The surface covered by the binder lay on an HpcH/HpaI aldolase/citrate lyase family protein from Pseudomonas. It took in the target's N-terminal loop, several stretches of strand, and the helices and loops beside them. The binder was a 63-residue minibinder with a helix followed by a series of strands. All structures and binding outcomes described here came from computation, and none from experiment.

Target sequence: MQLSECGEPLWLIIETAIGAATLSLLSATPGVERLCFGSIDMAVDLALEEGTQGGQSMLNTLRAGVMLHSKLNGLEPPLDGVYPAIADVSGLAALVKNSHGIGFGGVLCIHPSQISVIHESLAPALEEVDWARRVREAPLNQPGAFKMDGRMIDAPVLARADRIISLASLSHTSQR

Starting binder sequence: MEKLLKRYEELKKEGYKVVMFVNDDGSLNLFAYKDNNFIKSFIYYDGKLYEYDPNGDLIRIYE

Computed backbone of the complex, before any changes:
Amino acid sequence: MQLSECGEPLWLIIETAIGAATLSLLSATPGVERLCFGSIDMAVDLALEEGTQGGQSMLNTLRAGVMLHSKLNGLEPPLDGVYPAIADVSGLAALVKNSHGIGFGGVLCIHPSQISVIHESLAPALEEVDWARRVREAPLNQPGAFKMDGRMIDAPVLARADRIISLASLSHTSQR
Amino acid sequence: MEKLLKRYEELKKEGYKVVMFVNDDGSLNLFAYKDNNFIKSFIYYDGKLYEYDPNGDLIRIYE
Repeated sequence: MQLSECGEPLWLIIETAIGAATLSLLSATPGVERLCFGSIDMAVDLALEEGTQGGQSMLNTLRAGVMLHSKLNGLEPPLDGVYPAIADVSGLAALVKNSHGIGFGGVLCIHPSQISVIHESLAPALEEVDWARRVREAPLNQPGAFKMDGRMIDAPVLARADRIISLASLSHTSQR
Repeated sequence: MEKLLKRYEELKKEGYKVVMFVNDDGSLNLFAYKDNNFIKSFIYYDGKLYEYDPNGDLIRIYE
């Protein structure tokens, strides 16, 4: 990607040890809108064994750094990199759930067939949707922080409920 | 979604380098580049396809 002074989006891919070590500089660079995490090239650069718990823990540590520096500099939430095994639906779903759980804002695709897998992986479980709807309806009848199902419901929990409902609406809007 | 996938194939045939991604809000995005210059983008969201110029200004909505 190249730097832009005219409002064109500039995205930087963090895919090397040097990139990770200089996140504070890269994320503060004028014109940068978003960071991407290049896990494949990162694993090569660091000689990680991705199939091991240690390799995955290292990649997630680096993802956390990308997320933190994106937030600190007001960038868009970062994108996770492509999943090259196009036929591996369960692996892609696991990547998407992991990235979302770390706070990443999306995932790059290498093939259109990955889109439905990503959408389904982002869809909340029906139990979570039911919970979120009950939480959202409850504030109309109760003051600020309140208790439901043995748990305190406050502003952060309400925000989580709203996000769940938003994701569920996108998953079910085009039944036809 | 069918409209966006058709756009993806058309862009590839026209010689664009296409970056495709899904944001966590469920939107599907295409960024189209030619000669390393960002030329246009498309967003599919809530059943509609939106087209933007390189400055981010909305050009067209396809319903």

The starting design could not be placed on the target with confidence. Each step edited the best design so far and was judged against it.

The first step was L28V, in the binder's second strand, and predicted affinity increased greatly. The complex now had a well-defined structure, with the binder's Val28 resting against Ile115 on a target helix. Valine is shorter than leucine and branches close to the backbone, a shape that favors strands. It may have fitted better beside Ile115 or steadied the binder's sheet, although there was no reliable earlier structure for comparison. L28V was carried forward.

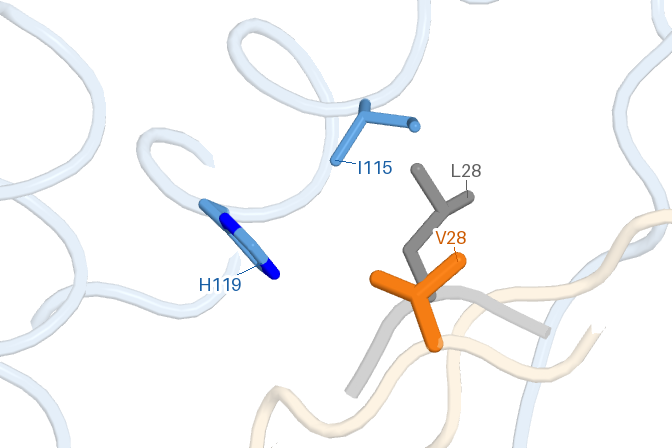
L28V is shown near the target's Ile115 and His119, with the old side chain gray, the new one orange and target residues blue. Each close-up shows one of several predicted models, with close polar atoms joined by dashes; the text goes by what most predictions agree on, which may be fewer bonds.

V22A, in the first strand, was predicted to be tolerated, with essentially no change. Both residues made a backbone hydrogen bond with the target's Val107, joining binder strand to target strand. Valine touched the target's Ile115 and Ile118, whereas alanine touched Ile118 and His119. A backbone hydrogen bond to His119 also passed from the binder's Gly26 to its Asn23. The backbone pairing seemed to matter more than valine's extra bulk. The edit was not kept.

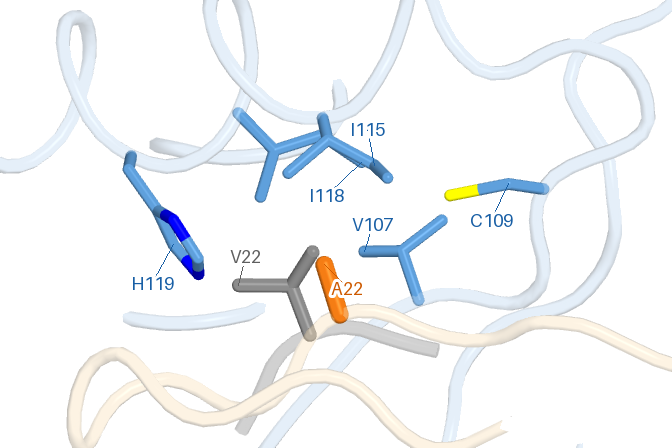
V22A is shown with the target's Val107, Cys109, Ile115, Ile118 and His119.

With M20R, also in the first strand, the design was expected to be a much weaker binder. The binder's Met20 had paired its backbone with the target's Cys109 and laid its side chain against Cys109, His111 and Pro112. With arginine, no reliable complex was predicted. Burying a charge is costly, and this largely nonpolar patch probably offered little in return. Methionine stayed.

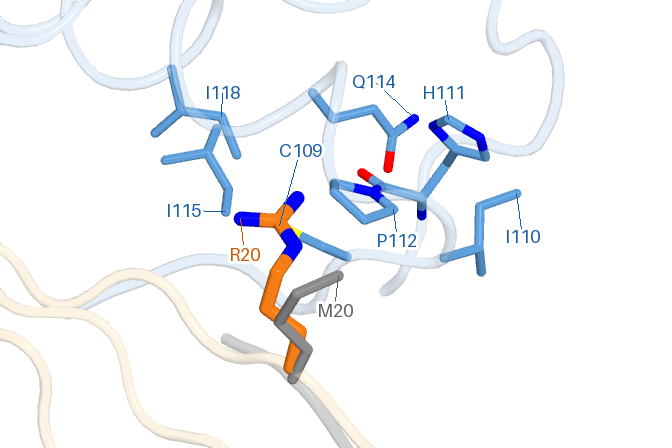
M20R, laid onto the earlier design's pose, is shown near the target's Cys109, His111, Pro112 and Ile115.

V28A+F38Q brought a large predicted loss, and the binder's placement again became uncertain. Its Val28 had touched the target's Ile115, while Phe38, in the third strand, had lain against the target's Glu8. Alanine may have been too small to reach Ile115, and glutamine lacks the flat face of an aromatic ring. Either edit or both could have been responsible, and neither was retained.

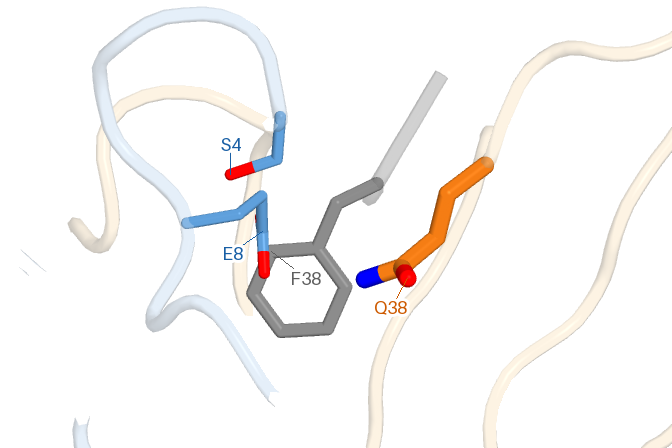
F38Q is shown near the target's Ser4 and Glu8.

F38Y left predicted affinity about where it was. Tyrosine lay against the target's Glu8 just as phenylalanine had. The ring was preserved and the added hydroxyl found no evident partner, which may explain the even result. Phe38 remained in the binder.

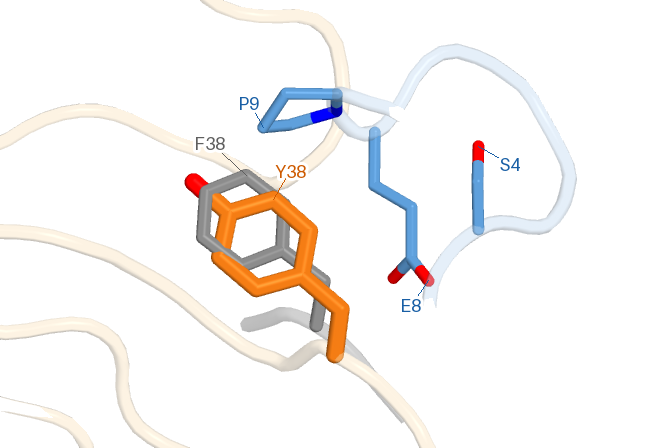
F38Y is shown beside the target's Ser4, Glu8 and Pro9.

Y33Q+F38R was predicted to be damaging. Binder position 33, in the second strand, had no consistent contact with the target as either residue. At position 38, arginine lost the contact with the target's Glu8, even though their opposite charges might have suggested a salt bridge. A preference for a ring would fit all the variants tried there, but Y33Q could also have disturbed the binder's own fold. Both edits were dropped.

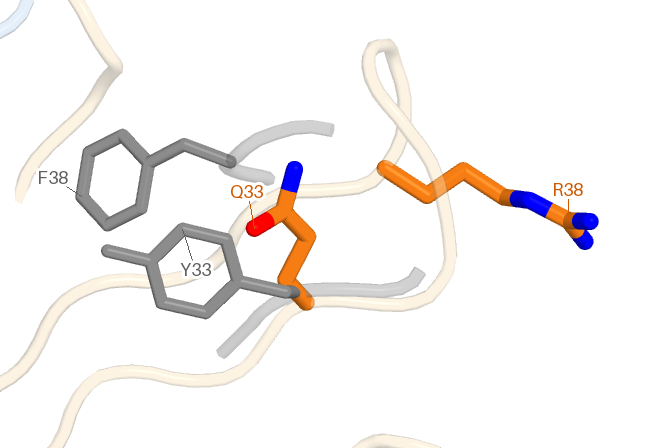
Y33Q+F38R is shown with the old binder laid onto the new pose and no target residue close enough to be drawn.

For F31Y+P54V, the prediction was neither a gain nor a loss. In the binder's second strand, Phe31 had touched the target's Trp11, and tyrosine kept that contact while also reaching Pro9. The binder's Pro54, in a loop, had only grazed the target's Glu8, and valine made no lasting contact. A conservative ring swap and a peripheral edit plausibly changed little, and the best design so far stood.

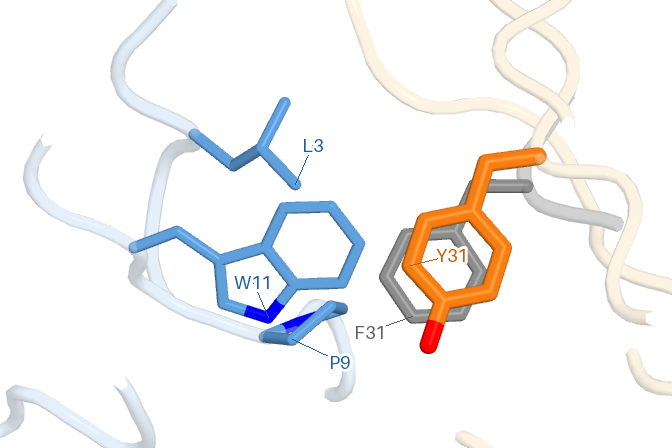
F31Y is shown with the target's Leu3, Pro9 and Trp11.

Predicted affinity decreased sharply with V22F+N37W, which gave no dependable complex. The binder's Val22 had sat against the target's Ile115 and Ile118, right where the two backbones paired. Since valine and alanine both fitted, phenylalanine may have been too large to let the strands meet. Asn37, in the binder's third strand, had not engaged the target, but an effect of tryptophan there could not be excluded. The pair was discarded.

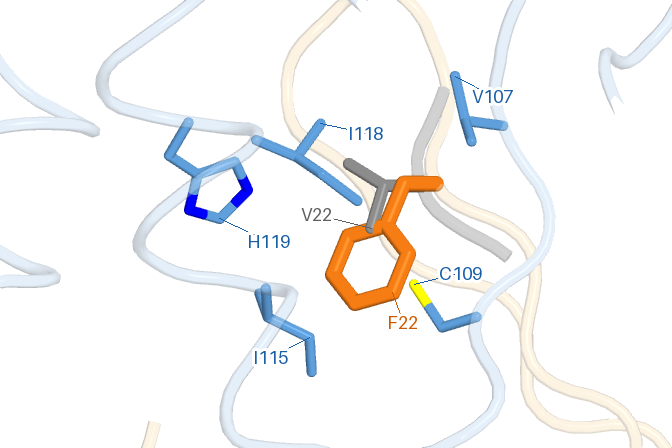
V22F, laid onto the earlier design's pose, is shown with the target's Val107, Cys109, Ile115, Ile118 and His119.

D24Y, in the loop after the first strand, gave a design expected to be a stronger binder. Aspartate had hydrogen-bonded to the target's His100 and touched Gly105, with which it also shared a backbone hydrogen bond. Tyrosine kept that backbone bond and settled into a pocket formed by the target's Val96, Ser99, His100, Phe104, Gly105, Gly106, Val107 and Leu122. Its side chain hydrogen-bonded to Ser99 instead of His100. A large ring with a polar tip appeared well suited to this mix of nonpolar and polar surface. D24Y joined L28V in the best design so far.

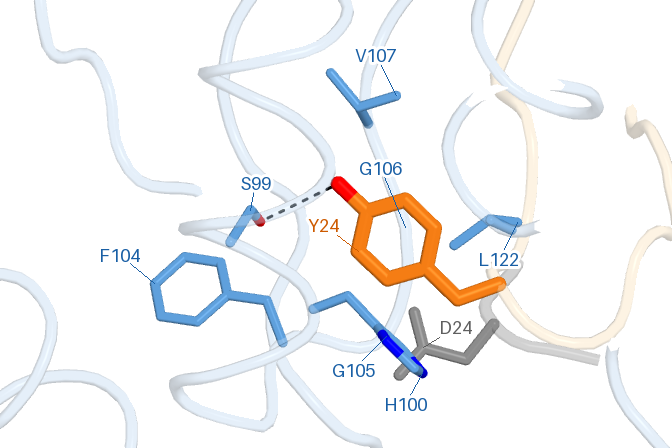
D24Y is shown among the target's Ser99, His100, Phe104, Gly105, Gly106, Val107 and Leu122.

M1D+D25F produced a predicted loss. The binder's Met1 had touched the target's Ile115, a contact that aspartate did not maintain. At loop position 25, aspartate had brushed the target's Leu170, and phenylalanine only skimmed Ser166 and Leu170. The binder's Tyr24 gained contact with Ile118, but its Gly26 lost the backbone hydrogen bond to His119. Losing a nonpolar contact and leaving a ring mostly unburied could each have contributed. Neither edit was adopted.

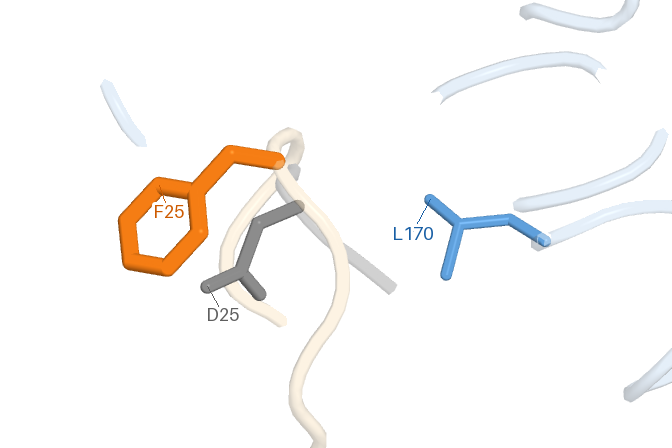
D25F is shown near the target's Leu170.

D25W, made alone, also decreased predicted affinity. Even tryptophan made only glancing contact with the target's Arg163, Ser166 and Leu170. Once more the binder's Tyr24 reached Ile118 while its Gly26 lost the bond to His119. Both aromatic replacements thus seemed to shift the loop without finding a pocket, and aspartate, which suits exposed turns, was retained.

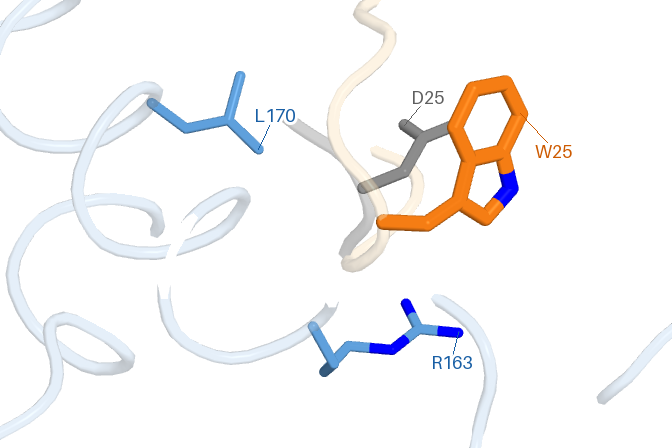
D25W is shown near the target's Arg163 and Leu170.

F21Y+V28L was predicted to be highly damaging. At position 21 in the binder's first strand, either ring lay against the target's Trp11, Leu79 and Leu108. Leucine at 28 touched His119 as well as Ile115, and the same changes at the binder's Tyr24 and Gly26 reappeared. The longer leucine may have crowded the target helix, in keeping with the first step, though this pair alone could not establish that. The best design so far was unchanged.

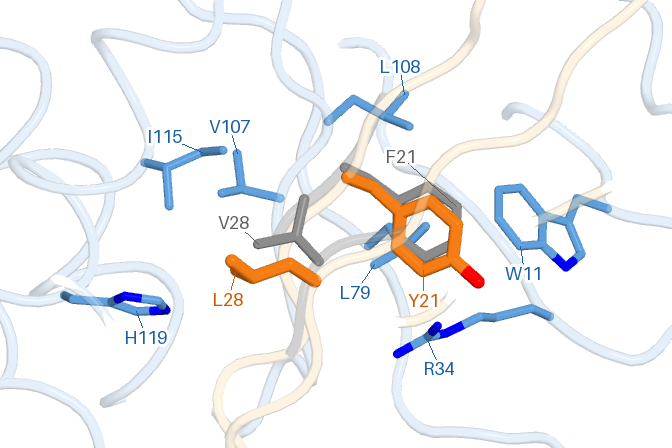
F21Y+V28L is shown with the target's Trp11, Leu79, Leu108, Ile115 and His119.

L5T+F21Y was predicted to be advantageous. In the binder's helix, Leu5 had only brushed the target's Pro112 and Ile115, whereas the smaller threonine sat against Pro112. The binder's Tyr21 again kept the contacts with Trp11, Leu79 and Leu108. Elsewhere, the binder's Leu4, Tyr24 and Ser27 gained contacts with the target's Ile115, Ile118 and Met1, respectively, suggesting a closer overall fit. The gain could not be assigned to either edit, but it made V28L the likelier cause of the preceding loss. Both edits were carried forward.

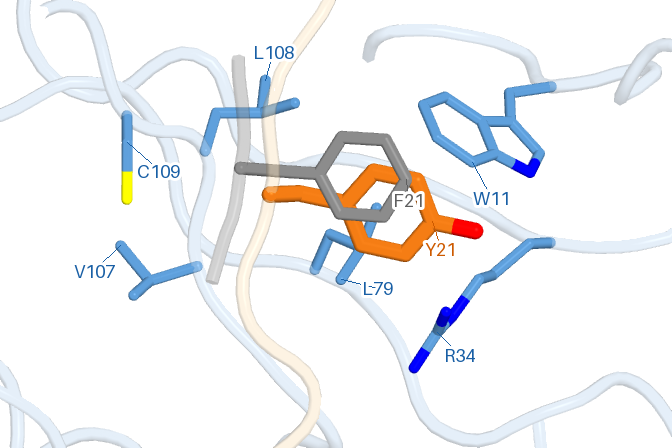
F21Y is shown with the target's Trp11, Arg34, Leu79, Val107, Leu108 and Cys109.

Predicted affinity increased with M20L+V22A. Both binder positions preserved their backbone bonds to the target strand. Leu20 kept methionine's contacts with the target's Cys109, His111 and Pro112 and added Ile115, while Ala22 gave up Cys109 and Ile115 but still touched Ile118. The binder's Val19 gained contact with Trp11 and its Asn23 made a backbone hydrogen bond to His119, although its Leu4 left Ile115.

V22A alone had been neutral in an earlier design, so leucine may have supplied the gain, or the two may have worked together, with leucine taking over the contact alanine released. M20L was not tried alone. Both edits entered the best design so far.

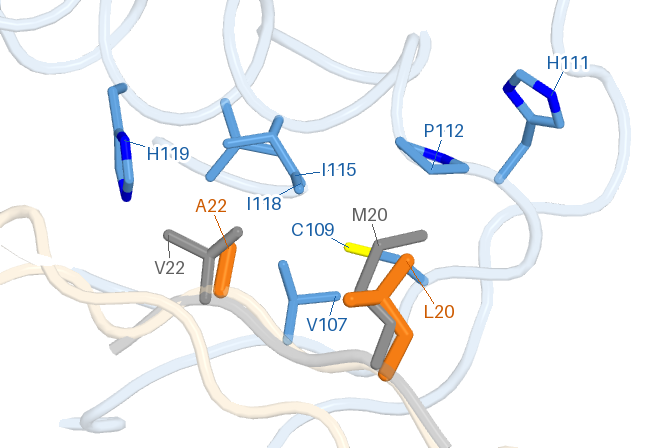
M20L+V22A is shown with the target's Val107, Cys109, His111, Pro112, Ile115, Ile118 and His119.

S41H, in the third strand, was expected to make a weaker binder. Serine had hydrogen-bonded to the backbone of the target's Cys6, and histidine made no persistent contact. The binder's Ser27, Phe31 and Ile43 also lost their respective contacts with the target's Met1, Cys6 and Leu3. The small hydroxyl probably helped hold the target's N-terminal loop in a way the bulkier ring could not. Serine was kept.

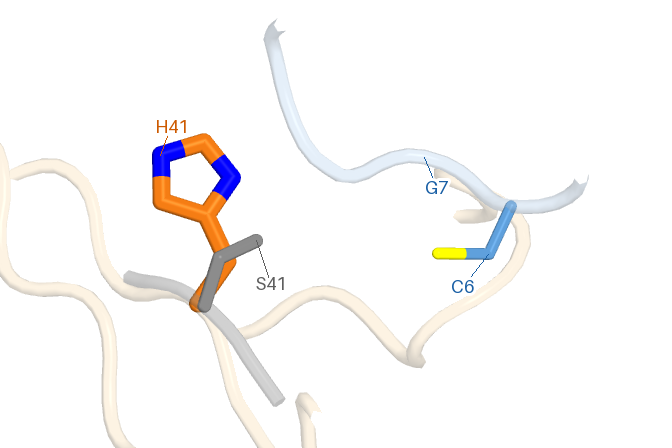
S41H is shown beside the target's Cys6 and Gly7.

A large predicted loss followed G56K, in a binder loop. Glycine had formed a backbone hydrogen bond with the target's Cys6, which vanished with lysine, along with the same contacts to the target's Met1, Cys6 and Leu3 lost in the previous step. Glycine allows close approach and backbone angles that other residues adopt poorly, so lysine may have reshaped the turn or obstructed the target's loop. Gly56 stayed.

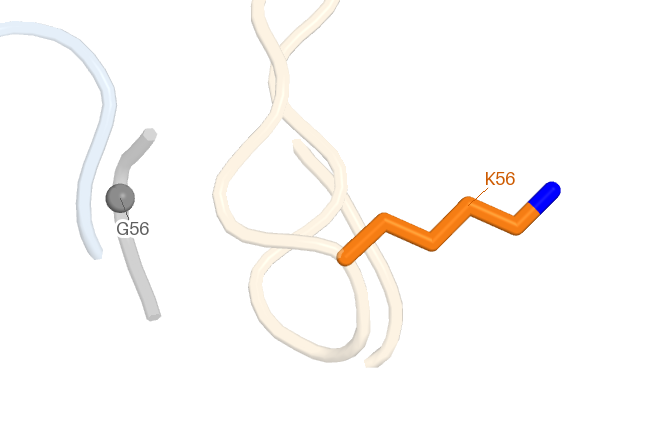
G56K is shown with the old binder laid onto the new pose and no target residue near enough to be drawn.

Y24F+F31V decreased predicted affinity. The binder's Phe24 filled the same pocket as tyrosine and kept the backbone bond with the target's Gly105, but lost the hydrogen bonds to Ser99 and the backbone of Gly106. The binder's Phe31 had by now been resting on the target's Cys6 and Pro9, and valine held neither contact. The binder's Val19 and Ser27 also came away from the target's Trp11 and Met1, and its Ser41 lost the bond to Cys6. Both the missing hydroxyl and the missing ring were plausible causes, and neither edit was kept.

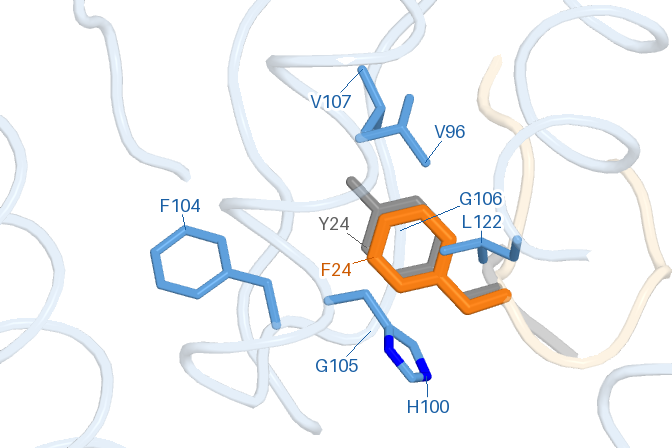
Y24F is shown with the target's Val96, His100, Phe104, Gly105, Gly106, Val107 and Leu122.

The best design overall therefore carried L5T+M20L+F21Y+V22A+D24Y+V28L's reverse-free counterpart L28V, that is, L5T+M20L+F21Y+V22A+D24Y+L28V. It had a confidently predicted interface and was expected to be a much stronger binder than the starting design.

Final binder sequence: MEKLTKRYEELKKEGYKVVLYANYDGSVNLFAYKDNNFIKSFIYYDGKLYEYDPNGDLIRIYE

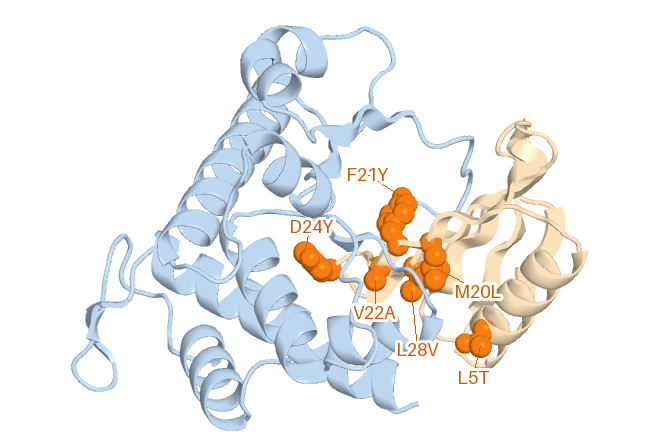
The whole final complex is shown with the target pale blue, the binder pale orange and the side chains that differ from the start as orange spheres.

The predictions favored a binder whose first strand paired with the target's Val107 and Cys109, with side chains sized to let the backbones meet. That meant a nonpolar residue such as leucine at binder position 20, a small one at 22, and valine at 28 against the target's Ile115. An aromatic ring at 21 covered the target's Trp11, Leu79 and Leu108, while tyrosine at 24 filled the pocket around Ser99 and Val107 and added hydrogen bonds. Along the target's N-terminal loop, the favored designs kept rings at binder positions 31 and 38, with Ser41 and Gly56 bonding to the backbone of Cys6.

The predictions argued against arginine at binder position 20, large aromatics at 25, and bulky replacements at 41 or 56. Less certainly, because the evidence came mainly from paired edits, they also disfavored a ring at 22, leucine or alanine at 28, and loss of the hydroxyl at 24 or the rings at 31 and 38.